The target is an acetyltransferase from Pectobacterium parmentieri.

Target sequence: MLSYGRTYITCESTGQAIGFIYLHDGHMEALFIYPDYHGQGVGKALVKIALSQYSRLTTDVNEQNTQAVGFYERIGFERVGRSEVDSQGRPYPLIHLRFRQH

Starting minibinder sequence: NDDDDEGKIFTYDLENYGLIVLLYYIFFNLFPGAYEFTGSFKAPEFKSREEVKKFLKESIKKYEKNLIEDGVPKKLARIMKKVAERKLKKFEAQ

Co-folded model of the target and the binder:
Amino acid sequence: MLSYGRTYITCESTGQAIGFIYLHDGHMEALFIYPDYHGQGVGKALVKIALSQYSRLTTDVNEQNTQAVGFYERIGFERVGRSEVDSQGRPYPLIHLRFRQH
Amino acid sequence: NDDDDEGKIFTYDLENYGLIVLLYYIFFNLFPGAYEFTGSFKAPEFKSREEVKKFLKESIKKYEKNLIEDGVPKKLARIMKKVAERKLKKFEAQ
Repeated sequence: MLSYGRTYITCESTGQAIGFIYLHDGHMEALFIYPDYHGQGVGKALVKIALSQYSRLTTDVNEQNTQAVGFYERIGFERVGRSEVDSQGRPYPLIHLRFRQH
Repeated sequence: NDDDDEGKIFTYDLENYGLIVLLYYIFFNLFPGAYEFTGSFKAPEFKSREEVKKFLKESIKKYEKNLIEDGVPKKLARIMKKVAERKLKKFEAQ
């Protein structure tokens, strides 16, 4: 709360915001992509910016969001844990992911 | 670049925390089908759709100014606010 992370927003010249990523202490807290840009590399580009800022990068994804889990695994993240509840204590399990170290 | 019309995509580094929360709610509520790739962001919770509408209305009034303060070109920030306002009208009509 008292500290804040970094946000990168991607937008078109038309004024349409097409994606954003929020980073705090090497953790991706949020990543959103506008529907018409899903699968067009915007998500990967934002994650690359995050990787340029942090040598260790982690994120948490709802377990039922198998498409997002697949996205992260394809770009180099690996599963390192699981929680039964989300960050707000709701019964929505999270998969904990970390960018694969060499 | 404020005179680039070729459909280019620009990326900006934003520092304002209120803007981050606003972006979360814009994407989540105003961009139907927007794809969320995480599940851990701790945004302020609202009790009702009416509270979300009120938050968006008040916060979008400041959107252009906050974008400019964080380095988005004035022309682009103005258009970004207009796009968000158009989407908000659709959300309010539901």

All structures and effects on binding described here are predicted by computation, and none was measured in an experiment.

## Tryptophan at position 31

The loop substitution F31→W ranks far worse than the starting design, which remains the parent. F31 lies against target A17 and Y34. Tryptophan keeps these neighbours, reaches Q16 and hydrogen-bonds to the A17 backbone, but binder K87 loses its hydrogen bond to target Y34. The larger ring may disturb the arrangement around that tyrosine.

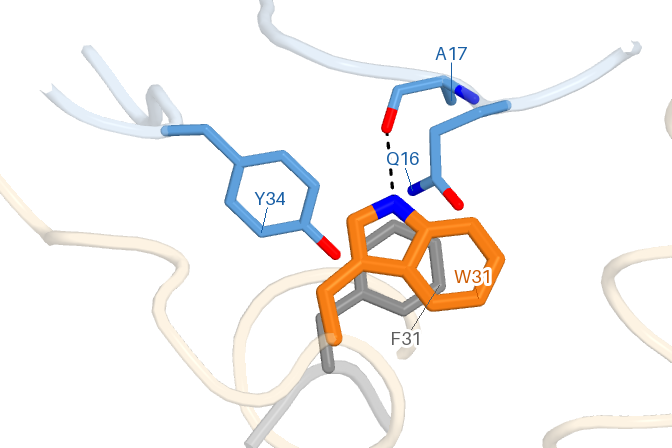
Binder F31→W beside target Q16, A17 and Y34, with the old side chain gray, the new one orange and target residues blue. Here and below, any dashes link polar atoms that lie close in one sampled model; some don't hold up in repeat predictions, and the text doesn't count them.

## Lysine at position 28

F28→K, in the binder's first helix, is predicted to improve binding. Either side chain touches target F32. Nearby, binder Y35 gains contact with target P35 and loses a hydrogen bond to target N65. Lysine's methylene groups probably supply enough nonpolar surface while its charged tip can stay in water. This mutant becomes the parent.

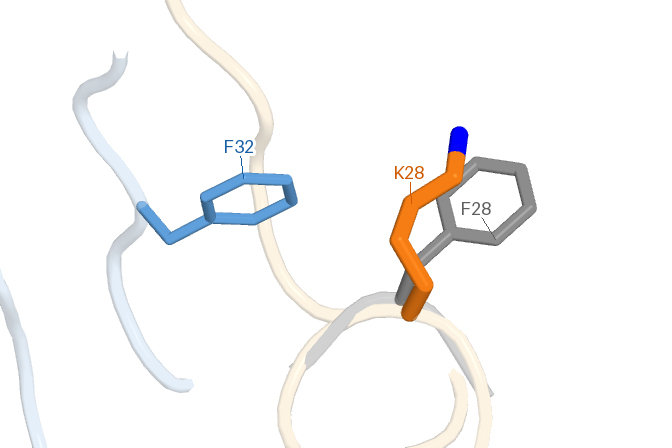
Binder F28→K next to target F32.

## Threonine at position 24

In the same helix, Y24→T scores level with the parent. Threonine still reaches target F32, as tyrosine does, which suggests that this contact does not need an aromatic ring. The parent keeps Y24.

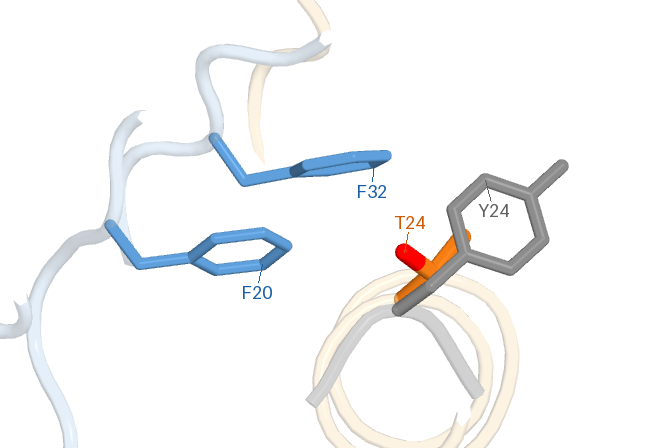
Binder Y24→T with target F20 and F32.

## Tyrosine at position 83

The mutant V83→Y, in the third helix, scores below the parent and is set aside. Valine rests against target G15, and tyrosine extends the contact to Q16. The hydrogen bond from binder K87 to target Y34 disappears, however. A bulky ring may fit poorly where the helix approaches the target's backbone.

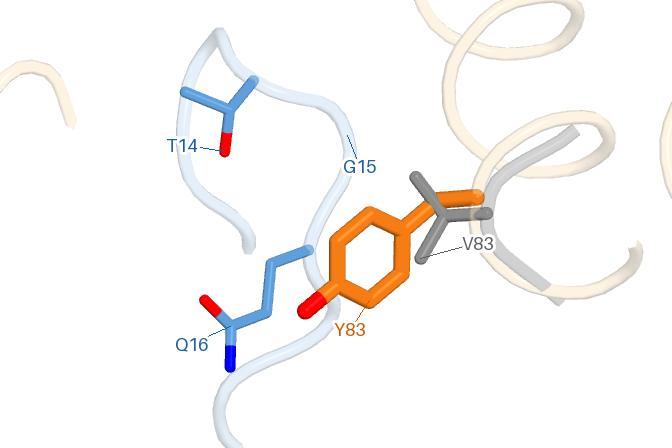
Binder V83→Y beside target T14, G15 and Q16.

## Asparagine at position 40

S40→N, in a binder loop, is predicted to be harmless but brings no gain. Serine hydrogen-bonds to target H27 and touches D60, whereas asparagine bonds to target D60 and touches L94. The two polar arrangements appear to be of similar value, and S40 stays.

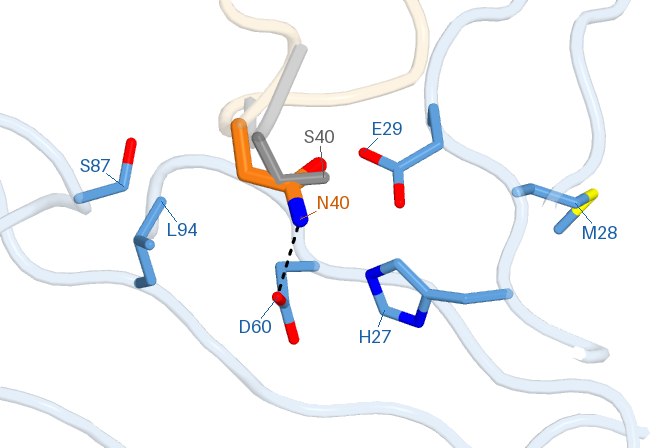
Binder S40→N among target H27, M28, E29, D60, S87 and L94.

## Asparagine at position 11

T11→N, in the binder's strand, is predicted to impair binding severely. Threonine's hydrogen bond to target T10 gives way to a contact with target Y8. Binder Y35 also parts from target P35, and binder L76 from target S13, although binder S40 gains a backbone hydrogen bond to target S87. Because β-branched threonine favors an extended backbone, it may steady the pairing of this strand with the target's. T11 is retained.

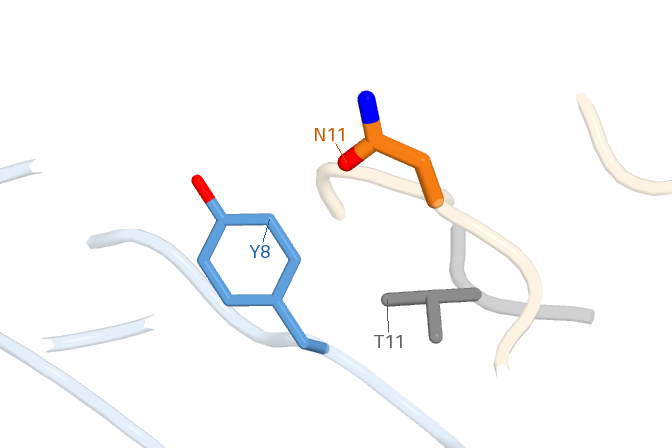
Binder T11→N near target Y8, with the old binder laid onto the new pose.

## Aspartate at position 37

With F37→D in a binder loop, the mutant ranks worse and is dropped. Phenylalanine occupies a hydrophobic pocket formed by target L31, I33, A68, F71 and Y72. Aspartate preserves the backbone bond to L31 and still touches and hydrogen-bonds to Y72, but gives up the rest of the packing. Binder Y35 and T38 lose contacts too. The likely costs are an underfilled pocket and a charge in nonpolar surroundings.

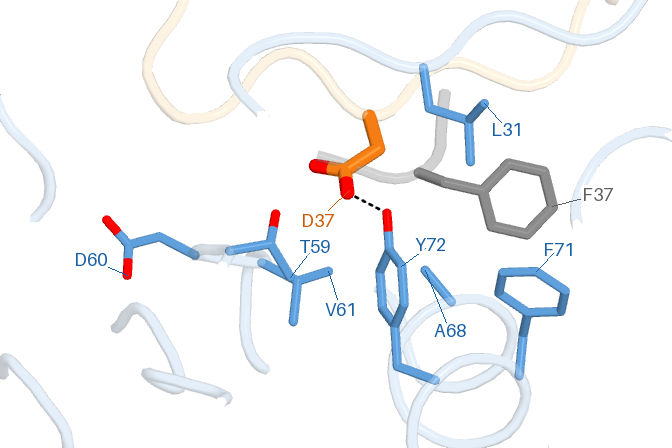
Binder F37→D with target residues including L31, A68, F71 and Y72.

## Lysine at position 31

The loop mutant F31→K scores far below the parent. In the parent, the ring spans target Q16, A17 and Y34. Lysine reaches only Y34, and a new hydrogen bond there apparently cannot repay the lost packing. Taken with the tryptophan result, this suggests a site that needs a nonpolar face of about phenylalanine's size. F31 remains.

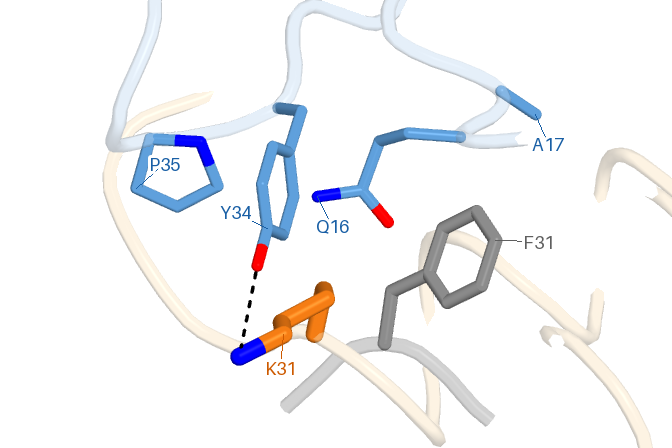
Binder F31→K beside target Q16, A17, Y34 and P35.

## Isoleucine at position 83

V83→I, in the third helix, leaves the ranking about the same. Both residues meet target G15, and the loss of contact between binder L76 and target S13 has no evident cost. The site seems to accept an extra carbon more readily than a tyrosine ring. The parent keeps valine.

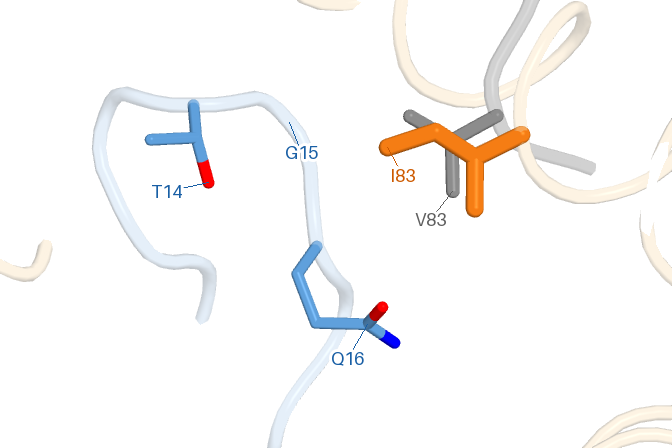
Binder V83→I beside target T14, G15 and Q16.

## Leucine at position 37

The loop substitution F37→L ranks better than the parent. Leucine keeps the backbone hydrogen bonds to target L31 and Y72 and nestles among L31, A68, F71 and Y72, losing only I33. Unlike aspartate, it preserves the pocket's hydrophobic filling. No new contact explains the gain, though a smaller aliphatic group may fit with less strain. L37 is carried forward with K28.

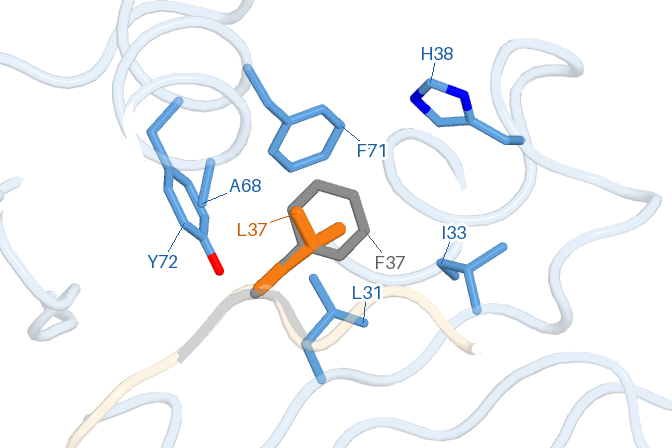
Binder F37→L among target L31, I33, H38, A68, F71 and Y72.

## Glutamine at position 23

L23→Q, in the first helix, is predicted to be harmful and is not kept. Glutamine lies against target I9 and F20 just as leucine does, while binder F27 loses contact with target Y34. The substitution places an amide against nonpolar side chains, which probably deprive it of water without offering hydrogen bonds in return.

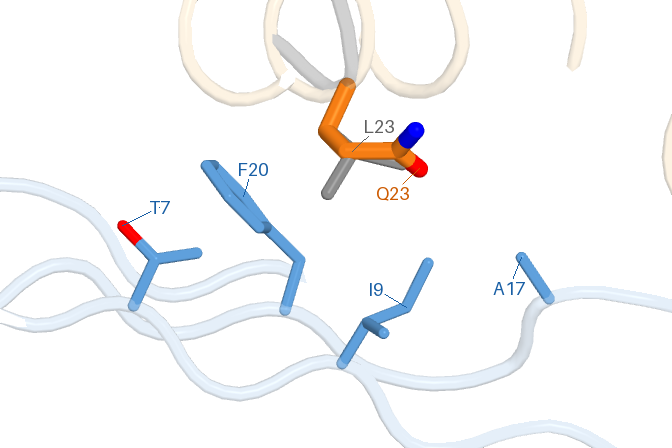
Binder L23→Q with target T7, I9, A17 and F20.

## Threonine at position 45

The loop mutant E45→T ranks alongside the parent. Glutamate forms a salt bridge with target R90, whereas threonine has no lasting partner on the target. The bridge seems to contribute little, as is common for ion pairs that compete with water. E45 stays.

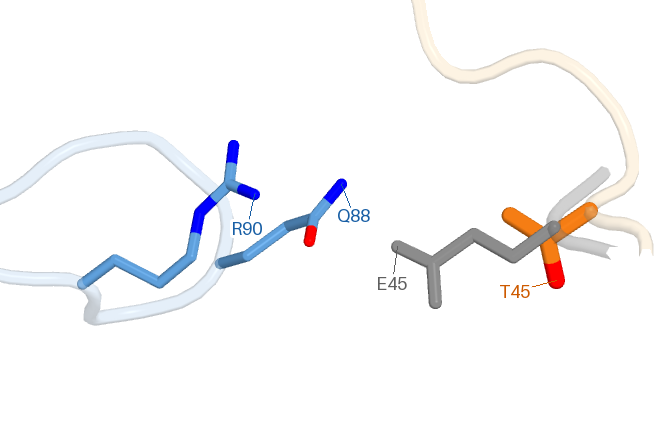
Binder E45→T near target Q88 and R90.

## Threonine at position 20

I20→T, in the first helix, scores above the parent. Isoleucine leans on target T7 and Y22. Threonine keeps the Y22 contact and forms a hydrogen bond with T7, while binder S40 loses its contact with target D60. A side chain bearing both a hydroxyl and a methyl group plausibly suits this partly polar patch. T20 joins K28 and L37 in the parent.

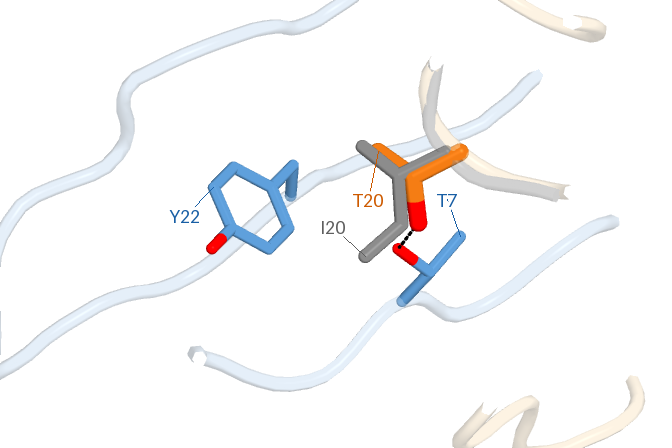
Binder I20→T with target T7 and Y22.

## Valine at position 39

G39→V, in a binder loop, is predicted to be neutral. The backbone bond to target D60 survives, and valine adds contact with target V61 and N62. Next door, binder T38 exchanges its hydrogen bond to the target's E29 backbone for bonds to T59 and the backbones of M28 and D60. The cost of this rearrangement may offset the added contacts. G39 is retained.

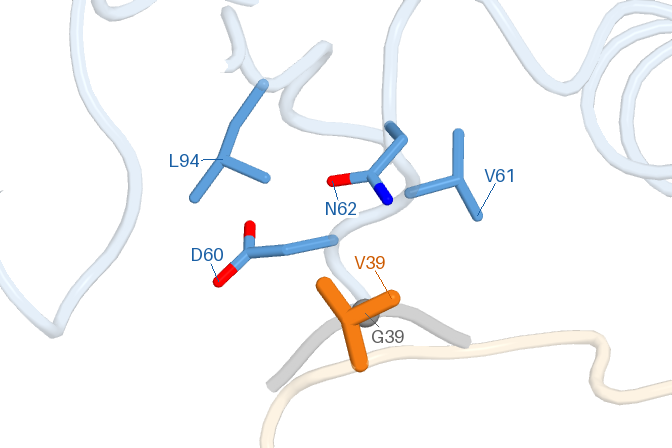
Binder G39→V beside target D60, V61, N62 and L94.

## Tryptophan at position 37

The loop substitution L37→W is predicted to impair binding. Tryptophan keeps the backbone hydrogen bonds and reaches target I33 and Q67, but no longer lies against Y72. Binder Y35 separates from target P35, and binder V83 from target Q16. The indole is probably too large to sit comfortably in the pocket, and the parent keeps leucine.

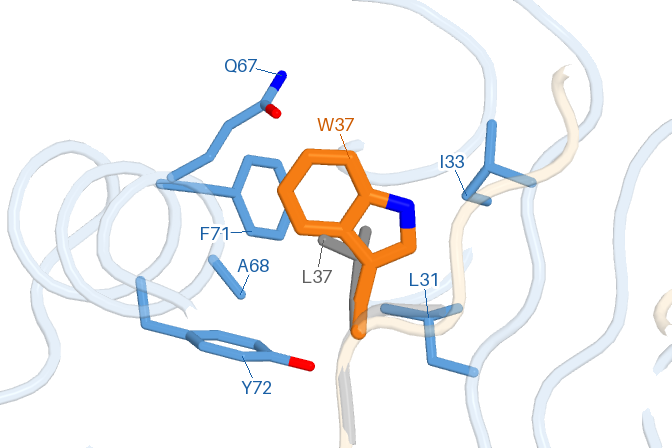
Binder L37→W among target L31, I33, Q67, A68, F71 and Y72.

## Arginine at position 8

K8→R, in the loop before the binder's strand, scores about the same as the parent and is not adopted. Both residues hold target S13 through a hydrogen bond between backbones, which presumably depends little on which basic side chain is attached.

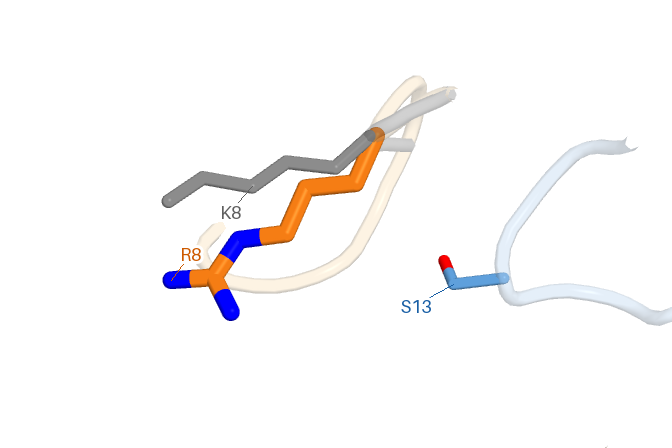
Binder K8→R next to target S13.

## Arginine at position 15

Reversing a loop charge with E15→R makes no clear difference to the ranking. Neither side chain keeps a persistent contact with the target, so charge here probably matters little to recognition. The parent is unchanged.

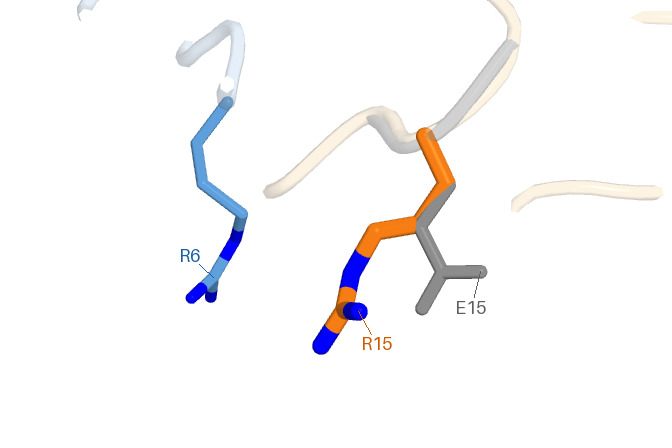
Binder E15→R with target R6.

## What the target asks of a binder

The best design combines I20→T, F28→K and F37→L, and it ranks far better than the start, with a confidently predicted interface.

Final sequence: NDDDDEGKIFTYDLENYGLTVLLYYIFKNLFPGAYELTGSFKAPEFKSREEVKKFLKESIKKYEKNLIEDGVPKKLARIMKKVAERKLKKFEAQ

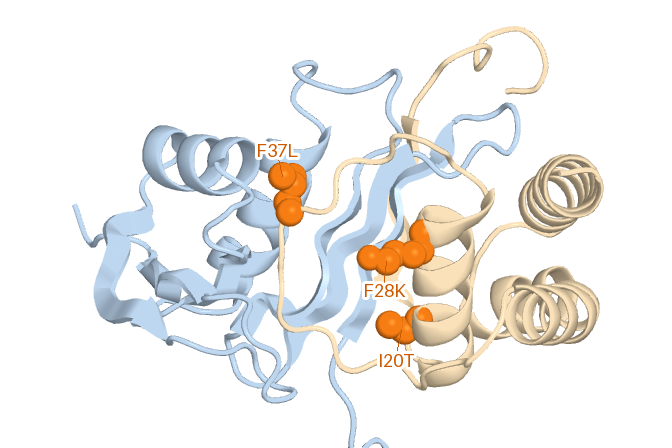
The whole final complex, with the target pale blue, the binder pale orange and the side chains of binder T20, K28 and L37 as orange spheres.

The predictions favor a binder held by two stretches of backbone hydrogen bonds. Binder K8, F10, Y12 and L14 pair with target S13, C11, I9 and T7, while binder Y35, L37, G39 and F41 pair with target I33, L31, D60 and E29. Within the first stretch, position 11 strongly prefers threonine, which bonds to target T10, over asparagine. Within the second, position 37 favors a medium-sized hydrophobic side chain: leucine ranks above phenylalanine and tryptophan, and aspartate is predicted to be harmful.

Between these stretches, the favored binder offers leucine at 23 to target I9 and F20, and phenylalanine at 31 to target A17 and Y34. Binder F27 also makes broad contact, although no mutant tests it. Polar groups are favored at 20, where threonine finds a partner in target T7, and at 28, where lysine still touches target F32. Position 83 suits a compact valine or isoleucine against target G15. The substitutions tried at binder positions 8, 15, 24, 39, 40 and 45 make little difference.

The predictions disfavor oversized rings at binder positions 31, 37 and 83, and polar or charged replacements for the hydrophobic residues at 23, 31 and 37. Matching the size and polarity of each site appears to matter more than touching additional target residues.